Client: What is the target, and where does the nanobody sit?

Consultant: It is a putative acetyltransferase from Boseongicola. The site spans a helix, a strand near the N-terminus and the C-terminal tail. All structures and outcomes here are computed predictions, with no experimental measurement behind them.

Client: These are my sequences, each numbered sequentially rather than by an antibody scheme.

Target: MNDVSIRAAESKDADAIRAVINAAYAVWSVTLPDLPNVASGVAEDIAAGRVWIATEREVTIGCLIGSVVLGRWHLANIAVAPDHGRRGVGQALMAFAVAQATMSGVDEMALATHRKMRGVIAFYKRLGWEVSGEDGNKVMMRRGIER

Starting nanobody: QVQLQESGGGLVMTGGSLRLSCAVSGRSLLTYSIAWFRQAPGKEREFVSGMFWSADATYSADSVKDRFTISRDKTKNTVYLQMNSLKPEDTAVYYCAAIDLLRRPGPRNPSSYYYWGQGTQVTVSS

Structure prediction before any mutation:
């Protein structure tokens, strides 16, 4: 059965969240030396209420980091454990992010990602995101919110 | 295809309580929101309360947020609406509906929803 649940992260979840993020980005950390430390700041983000986790049977298998920034819902990170064979965890986290953005009253979501993460960009495009700008290796994307 | 069936409506006195149920079947609900709407005689269908299937996050109309609570039981594929402190103006046919948030992100707008139950009547009398 599909037993995935999404909840707000608590301070006790920080190590599991770092592990998921590091595992999800492991292939790119070898090939993209200009990638920032993608797991930094997790404890601060949890304390600020910006982090949610996807769990299955109490095991953290994904996370979402985001908040309203400058009038848009900024998706700072979405990560899914690579060894988890369950279909749709990334989609479930994105659906939740869309819902959070809608309830926040903003008209738009925004993110930035690395231009060489082509599979990640393709994933966002399938889910209604479009490229809004580029700056070096940074690709900015946006998604409109229909109320 | 998603199928929804409401139950638990009935006649209740002002100040009373009812719990509505919405059984959902047909496909995975990972990206879905399930919501309750209501329609009083002569009025348009209006949003009442909804929740995301995969999260403990709910949203409700201001008029009911202090009196109605939405919840779900994933093992039974069922969403509940607990209605307390009922008033005559709560009299309506109550519908549950399902929306895939990735395709239609407007969870409070009835025109965004493709899948609807048949409705259950709630009547609140003095």
């Amino acid at each position: 059965m599909n037993d995935v649940s999404i909840r707000a992260a608590e301070s006790k979840d920080a190590d599991a969240i770092r592990a998921v993020i590091n595992a999800a980005y492991a292939v790119w950390s070898v090939t993209l030396p200009d990638l920032p430390n993608v797991a930094s700041g997790v404890a601060e983000d949890i304390a600020a209420g910006r982090v949610w986790i996807a769990t299955e049977r109490e095991v953290t298998i994904g996370c979402l980091i985001g908040s309203v920034v400058l009038g848009r819902w900024h998706l700072a990170n979405i990560a899914v454990a690579p060894d988890h064979g369950r279909r749709g965890v990334g989609q479930a986290l994105m659906a939740f992010a869309v819902a959070q953005a809608t309830m926040s009253g903003v008209d738009e979501m925004a993110l930035a990602t690395h231009r060489k993460m082509r599979g990640v960009i393709a994933f966002y495009k399938r889910l209604g995101w479009e490229v809004s700008g580029e700056d070096g290796n940074k690709v900015m994307m946006r998604r409109g919110i229909e109320r | 295809q998603v199928q929804l069936q409401e139950s638990g409506g009935g006649l209740v006195m002002t100040g009373g309580s009812l719990r509505l149920s919405c059984a959902v079947s047909g496909r995975s609900l990972l990206t879905y929101s399930i919501a309750w709407f209501r329609q009083a005689p002569g009025k348009e269908r209006e949003f009442v309360s909804g929740m995301f299937w995969s999260a403990d996050a709910t949203y409700s109309a201001d008029s009911v947020k202090d009196r109605f609570t939405i919840s779900r039981d994933k093992t039974k594929n069922t969403v509940y609406l607990q209605m307390n402190s009922l008033k005559p103006e709560d009299t309506a046919v109550y519908y549950c509906a399902a929306i895939d948030l990735l395709r239609r992100p407007g969870p409070r707008n009835p025109s965004s929803y493709y899948y609807w139950g048949q409705g259950t009547q709630v009547t609140v009398s003095s």

With that nanobody as the baseline, what does S54G/G106P do?

Consultant: Predicted binding is weaker. In the baseline, CDR2's Ser54 and CDR3's Gly106 form backbone hydrogen bonds with target Ile6 and Glu146, respectively. The mutant has no reliable pose. Glycine may loosen one loop, while proline, lacking an amide hydrogen, may disrupt the other's pairing.

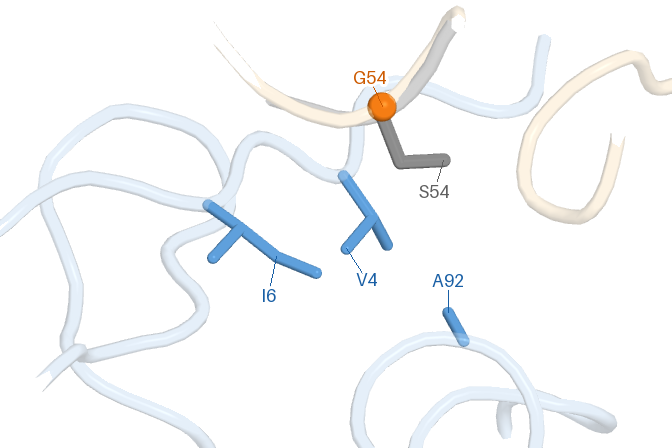
S54G overlaid on the earlier pose near target Val4, Ile6 and Ala92, with the old side chain gray, the new orange and target residues blue. Each close-up shows one of several predicted models, with close polar atoms joined by dashes; a bond that most other predictions lack is treated as absent in the text.

Client: What about F52M/P107I?

Consultant: The pair is predicted to improve binding and becomes the baseline. In CDR2, Phe52 lies against target Phe96, Ala99 and Met103, whereas Met52 meets Ala95 and Phe96. Flexible methionine may fit this nonpolar helix face better. CDR3's Ile107 keeps proline's contact with target Thr102, and either mutation could be responsible.

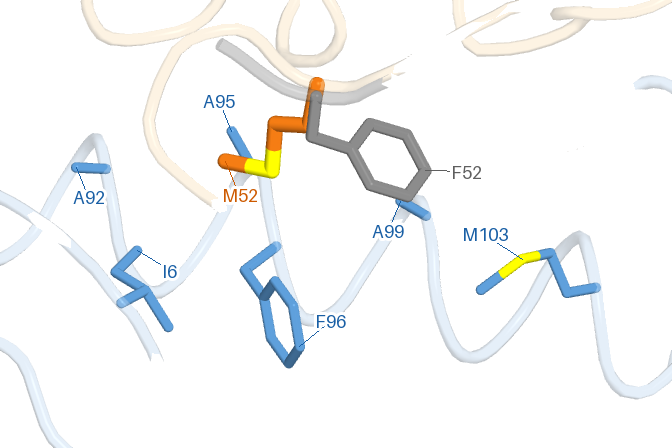
F52M beside target Ala95, Phe96, Ala99 and Met103.

Client: And S54L/A57Q, both in CDR2?

Consultant: Predicted binding is stronger, so both carry forward. Leu54 keeps the backbone bond to target Ile6 and adds hydrophobic contact with Val4. Gln57 only grazes target Phe96, where alanine packed, but the binder's Tyr59 gains a hydrogen bond to target Gln100. These gains may outweigh a few contacts lost elsewhere.

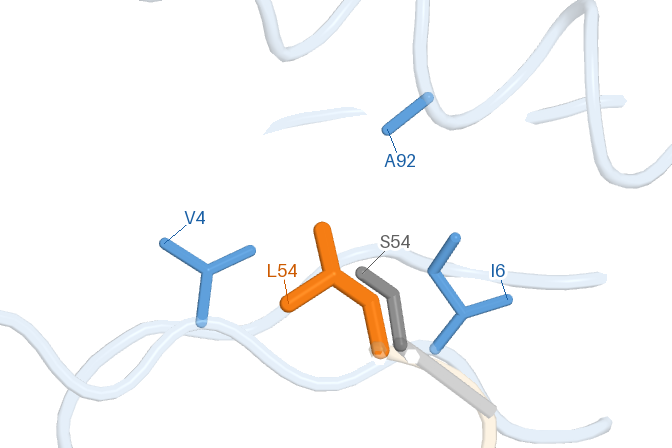
S54L with target Val4, Ile6 and Ala92.

Client: How does M52W/Q57K fare?

Consultant: It is predicted to be strongly deleterious, with no dependable pose. Met52 nestles against target Ala92, Ala95 and Phe96, where tryptophan may be too bulky. Lysine also brings a charge near target Phe96, so the cause is unresolved.

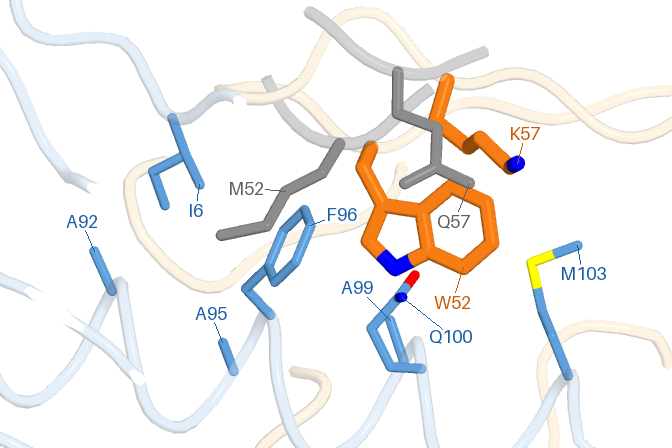
M52W/Q57K near target Ala95, Phe96 and Gln100.

Client: What happens with L102S/N109D in CDR3?

Consultant: Predicted binding is much weaker, and the placement is uncertain. Leu102 rests on target Met94 and Ala95 and hydrogen-bonds through its backbone to Arg143. Serine probably gives up that nonpolar packing, though aspartate, replacing an asparagine that brushes target Arg147, may contribute.

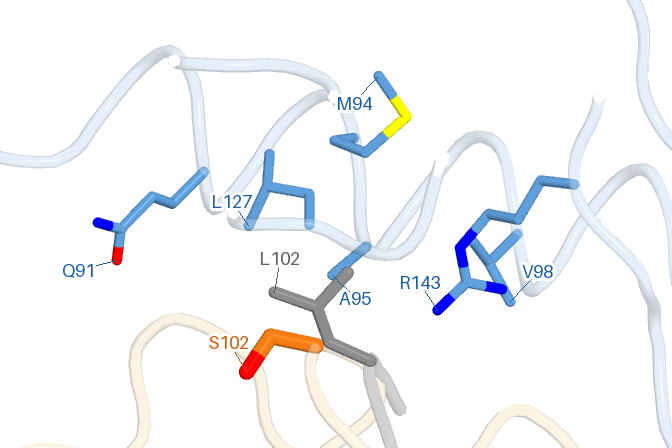
L102S near target Met94, Ala95 and Arg143.

Client: And T31E/L102I?

Consultant: This is predicted to impair binding severely, again without a trustworthy pose. CDR1's Thr31 sits against target Gln91 and Ala95, where glutamate's charge could be partly buried. Isoleucine stays hydrophobic but branches nearer the backbone than leucine, so shape may matter at 102.

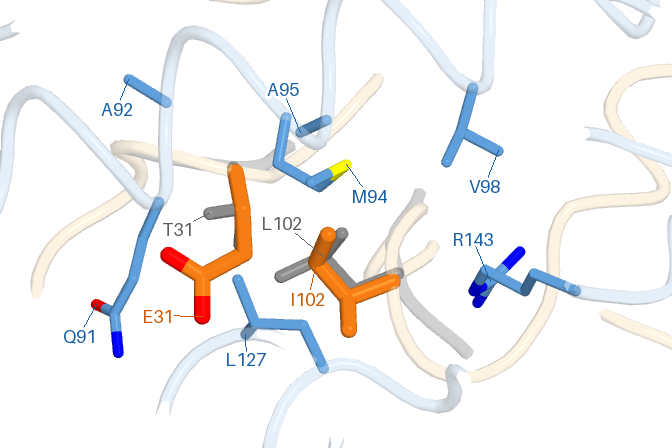
T31E/L102I around target Gln91, Met94 and Ala95.

Client: What does L30I/A55D do?

Consultant: Predicted binding is far weaker, and no convincing pose emerges. CDR1's Leu30 only skims target Arg87, Gly88 and Ala92, while CDR2's Ala55 lies on Phe96. Pressing aspartate against that aromatic ring is a plausible cost, though it isn't isolated.

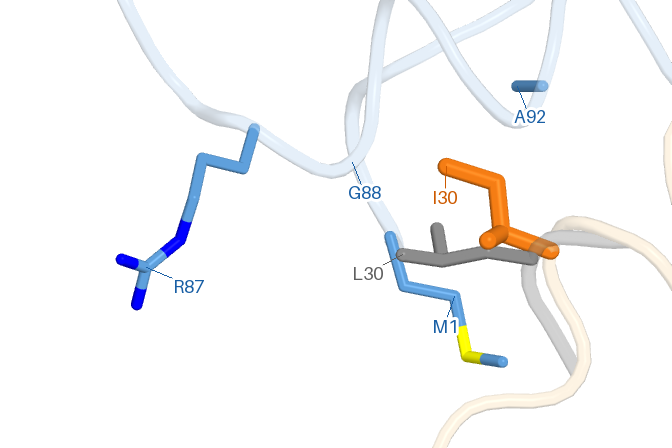
L30I near target Arg87, Gly88 and Ala92.

Client: How about L101P/R108A in CDR3?

Consultant: It is predicted to be highly beneficial and becomes the baseline. Leu101 and Arg108 make only glancing contacts, but Pro101 settles on target Val98 and Ala108 on Met103. Proline may steady the loop, and alanine may suit a nonpolar neighbor better than a long, charged side chain.

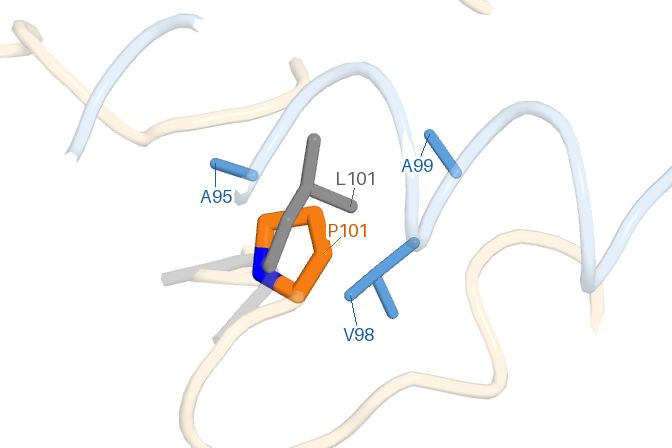
L101P beside target Ala95, Val98 and Ala99.

Client: What about D56P/N109R?

Consultant: Predicted binding is much weaker. CDR2's Asp56 pairs backbones with target Ile6, and Asn109 now hydrogen-bonds to the backbone of target Arg147. Neither replacement keeps a stable contact, and the Tyr59 bond to target Gln100 disappears. Proline plausibly disrupts the strand pairing.

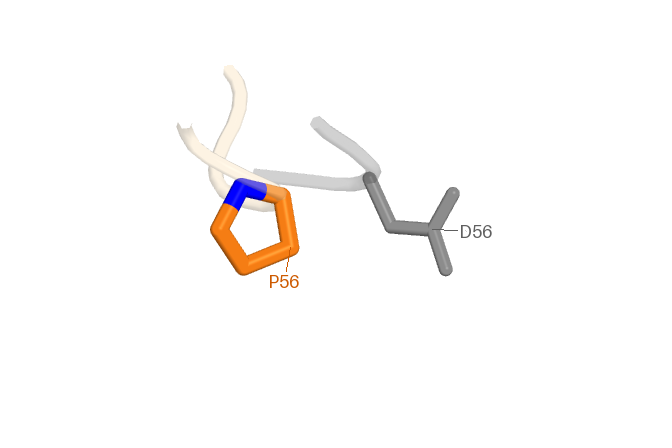
D56P, with the old binder overlaid on the new pose and no target residue close enough to draw.

Client: And L54M/Y59N?

Consultant: Here too, predicted binding is far weaker. Met54 retains target Val4 and the Ile6 backbone bond, but loses packing against Ile6. Asn59 still touches target Met103 yet loses Gln100, perhaps being too short. The framework's Lys74 also loses its hydrogen bond to target Ser5.

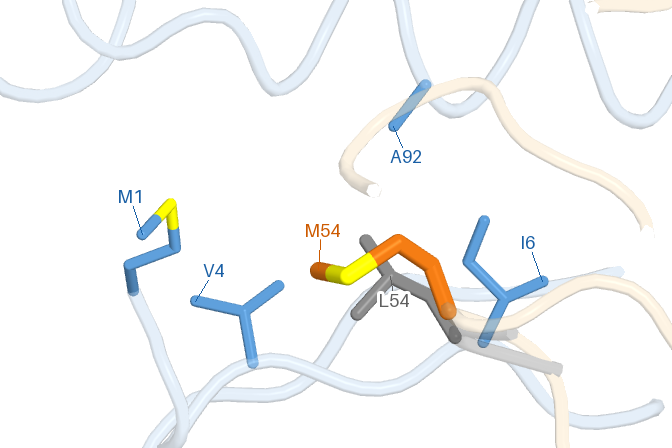
L54M near target Val4 and Ile6.

Client: What does S33A do in CDR1?

Consultant: It is predicted to improve binding and joins the baseline. Neither serine nor alanine consistently touches the target, so contacts don't explain the gain. An effect on loop shape is possible.

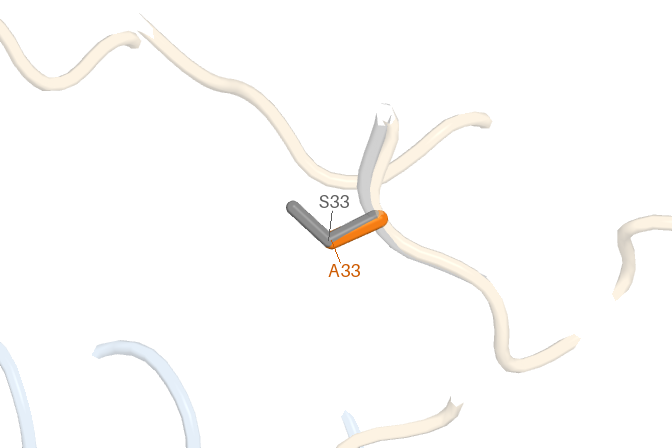
S33A, with no target residue close enough to draw.

Client: How does T31I/N109R compare?

Consultant: It is predicted to be deleterious. Ile31 meets target Gln91 and Ala95 just as threonine does. Arg109 keeps the bond to target Arg147 and adds a salt bridge with Glu146. The contacts don't account for the decline, and an extra salt bridge evidently guarantees nothing.

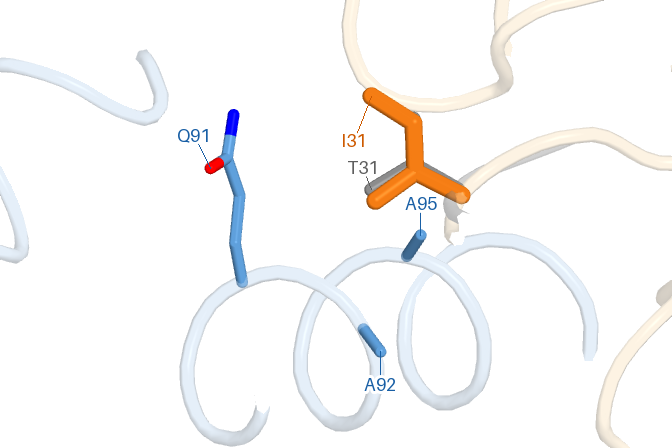
T31I with target Gln91, Ala92 and Ala95.

Client: And D56V/P105V?

Consultant: This pair is predicted to impair binding greatly. Val56 preserves the backbone bond to target Ile6 and reaches Arg7. CDR3's Val105 keeps target Ile145 and Glu146 and adds Val98, but loses proline's backbone bond to Thr102. Ala108 also leaves target Met103, suggesting that Pro105 helps shape the loop.

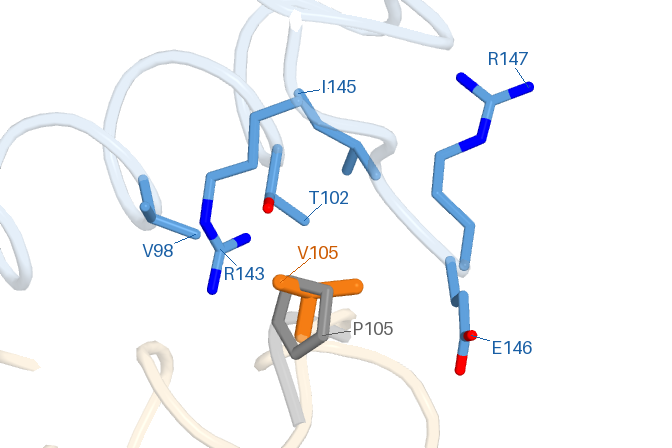
P105V among target Val98, Thr102, Ile145 and Glu146.

Client: What about G106R?

Consultant: It is predicted to be neutral, so the baseline stands. Arginine trades glycine's backbone pairing with target Glu146 for a salt bridge to target Asp107 and a hydrogen bond to Ile145's backbone. The binder's Ile107 and Asn109 lose some packing, so gains and losses may cancel.

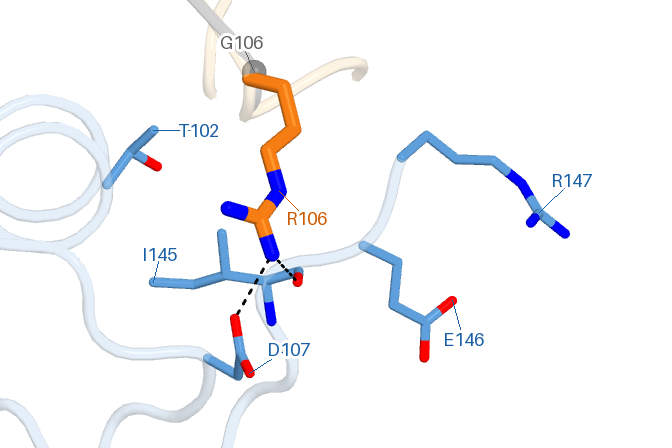
G106R near target Asp107, Ile145 and Glu146.

Client: How does L30I/P101L fare?

Consultant: Predicted binding is much weaker. Ile30 swaps target Ala92 for Met1. Leu101 touches target Ala95 and Ala99 instead of Val98, and Gly106 loses its pairing with target Glu146. That fits proline organizing CDR3, although Ile30 appears in an earlier weakened mutant too.

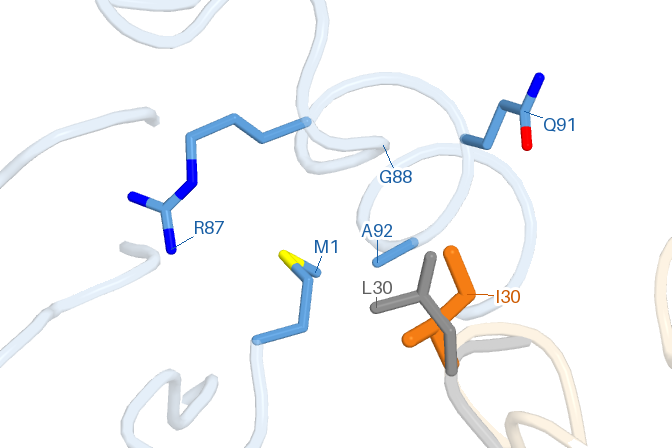
L30I near target Met1, Gly88 and Ala92.

Client: And L30Q?

Consultant: Predicted binding is essentially unchanged, and the baseline keeps leucine. Glutamine leaves target Gly88 and Ala92 for Met1, suggesting that leucine's packing there is dispensable.

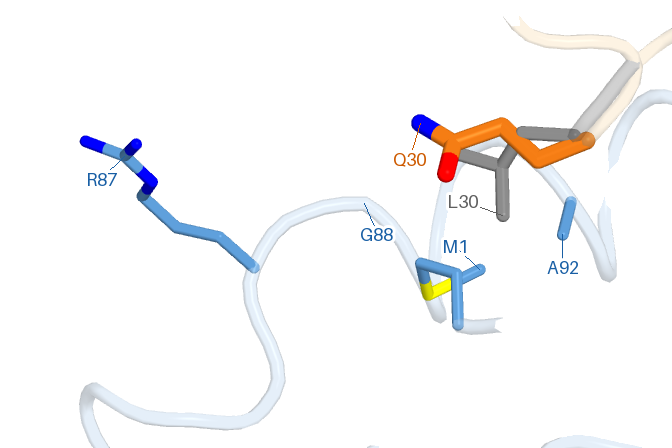
L30Q near target Met1, Gly88 and Ala92.

Client: Which design is best overall?

Consultant: The one carrying S33A/F52M/S54L/A57Q/L101P/P107I/R108A. Its predicted binding is far stronger than the starting nanobody's, with a confidently modelled interface.

Its sequence is: QVQLQESGGGLVMTGGSLRLSCAVSGRSLLTYAIAWFRQAPGKEREFVSGMMWLADQTYSADSVKDRFTISRDKTKNTVYLQMNSLKPEDTAVYYCAAIDPLRRPGIANPSSYYYWGQGTQVTVSS

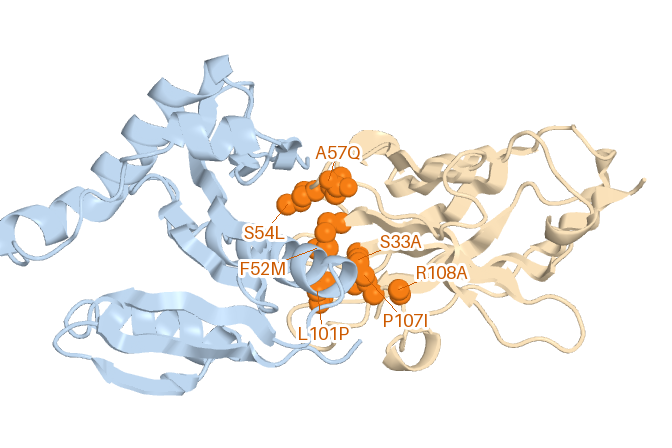
The whole final complex, with the target pale blue, the binder pale orange and side chains differing from the start as orange spheres.

Client: So what does this target want from a binder?

Consultant: The predictions favor well-fitted nonpolar side chains on its helix: Met52 and Ala55 against target Phe96, Pro101 on Val98, Leu102 on Met94 and Ala95, and Ile107 and Ala108 by Met103. Thr31 rests on target Gln91 and Ala95, and Tyr59 offers both packing and a hydrogen bond to Gln100.

On either side, they favor backbone pairing. Binder Leu54 and Asp56 pair with target Ile6, supported by Lys74's nearby hydrogen bonds, while Gly106 pairs with target Glu146, flanked by Pro105 and Asn109. Away from the contacts, alanine is preferred to serine at 33. Position 30 tolerates glutamine, and 106 arginine.

They disfavor proline at 56 or 106, charge at 31 or 55, tryptophan at 52, and replacing Tyr59, Pro101, Leu102 or Pro105. Those cautions all come from paired mutations, so each individual assignment remains an inference.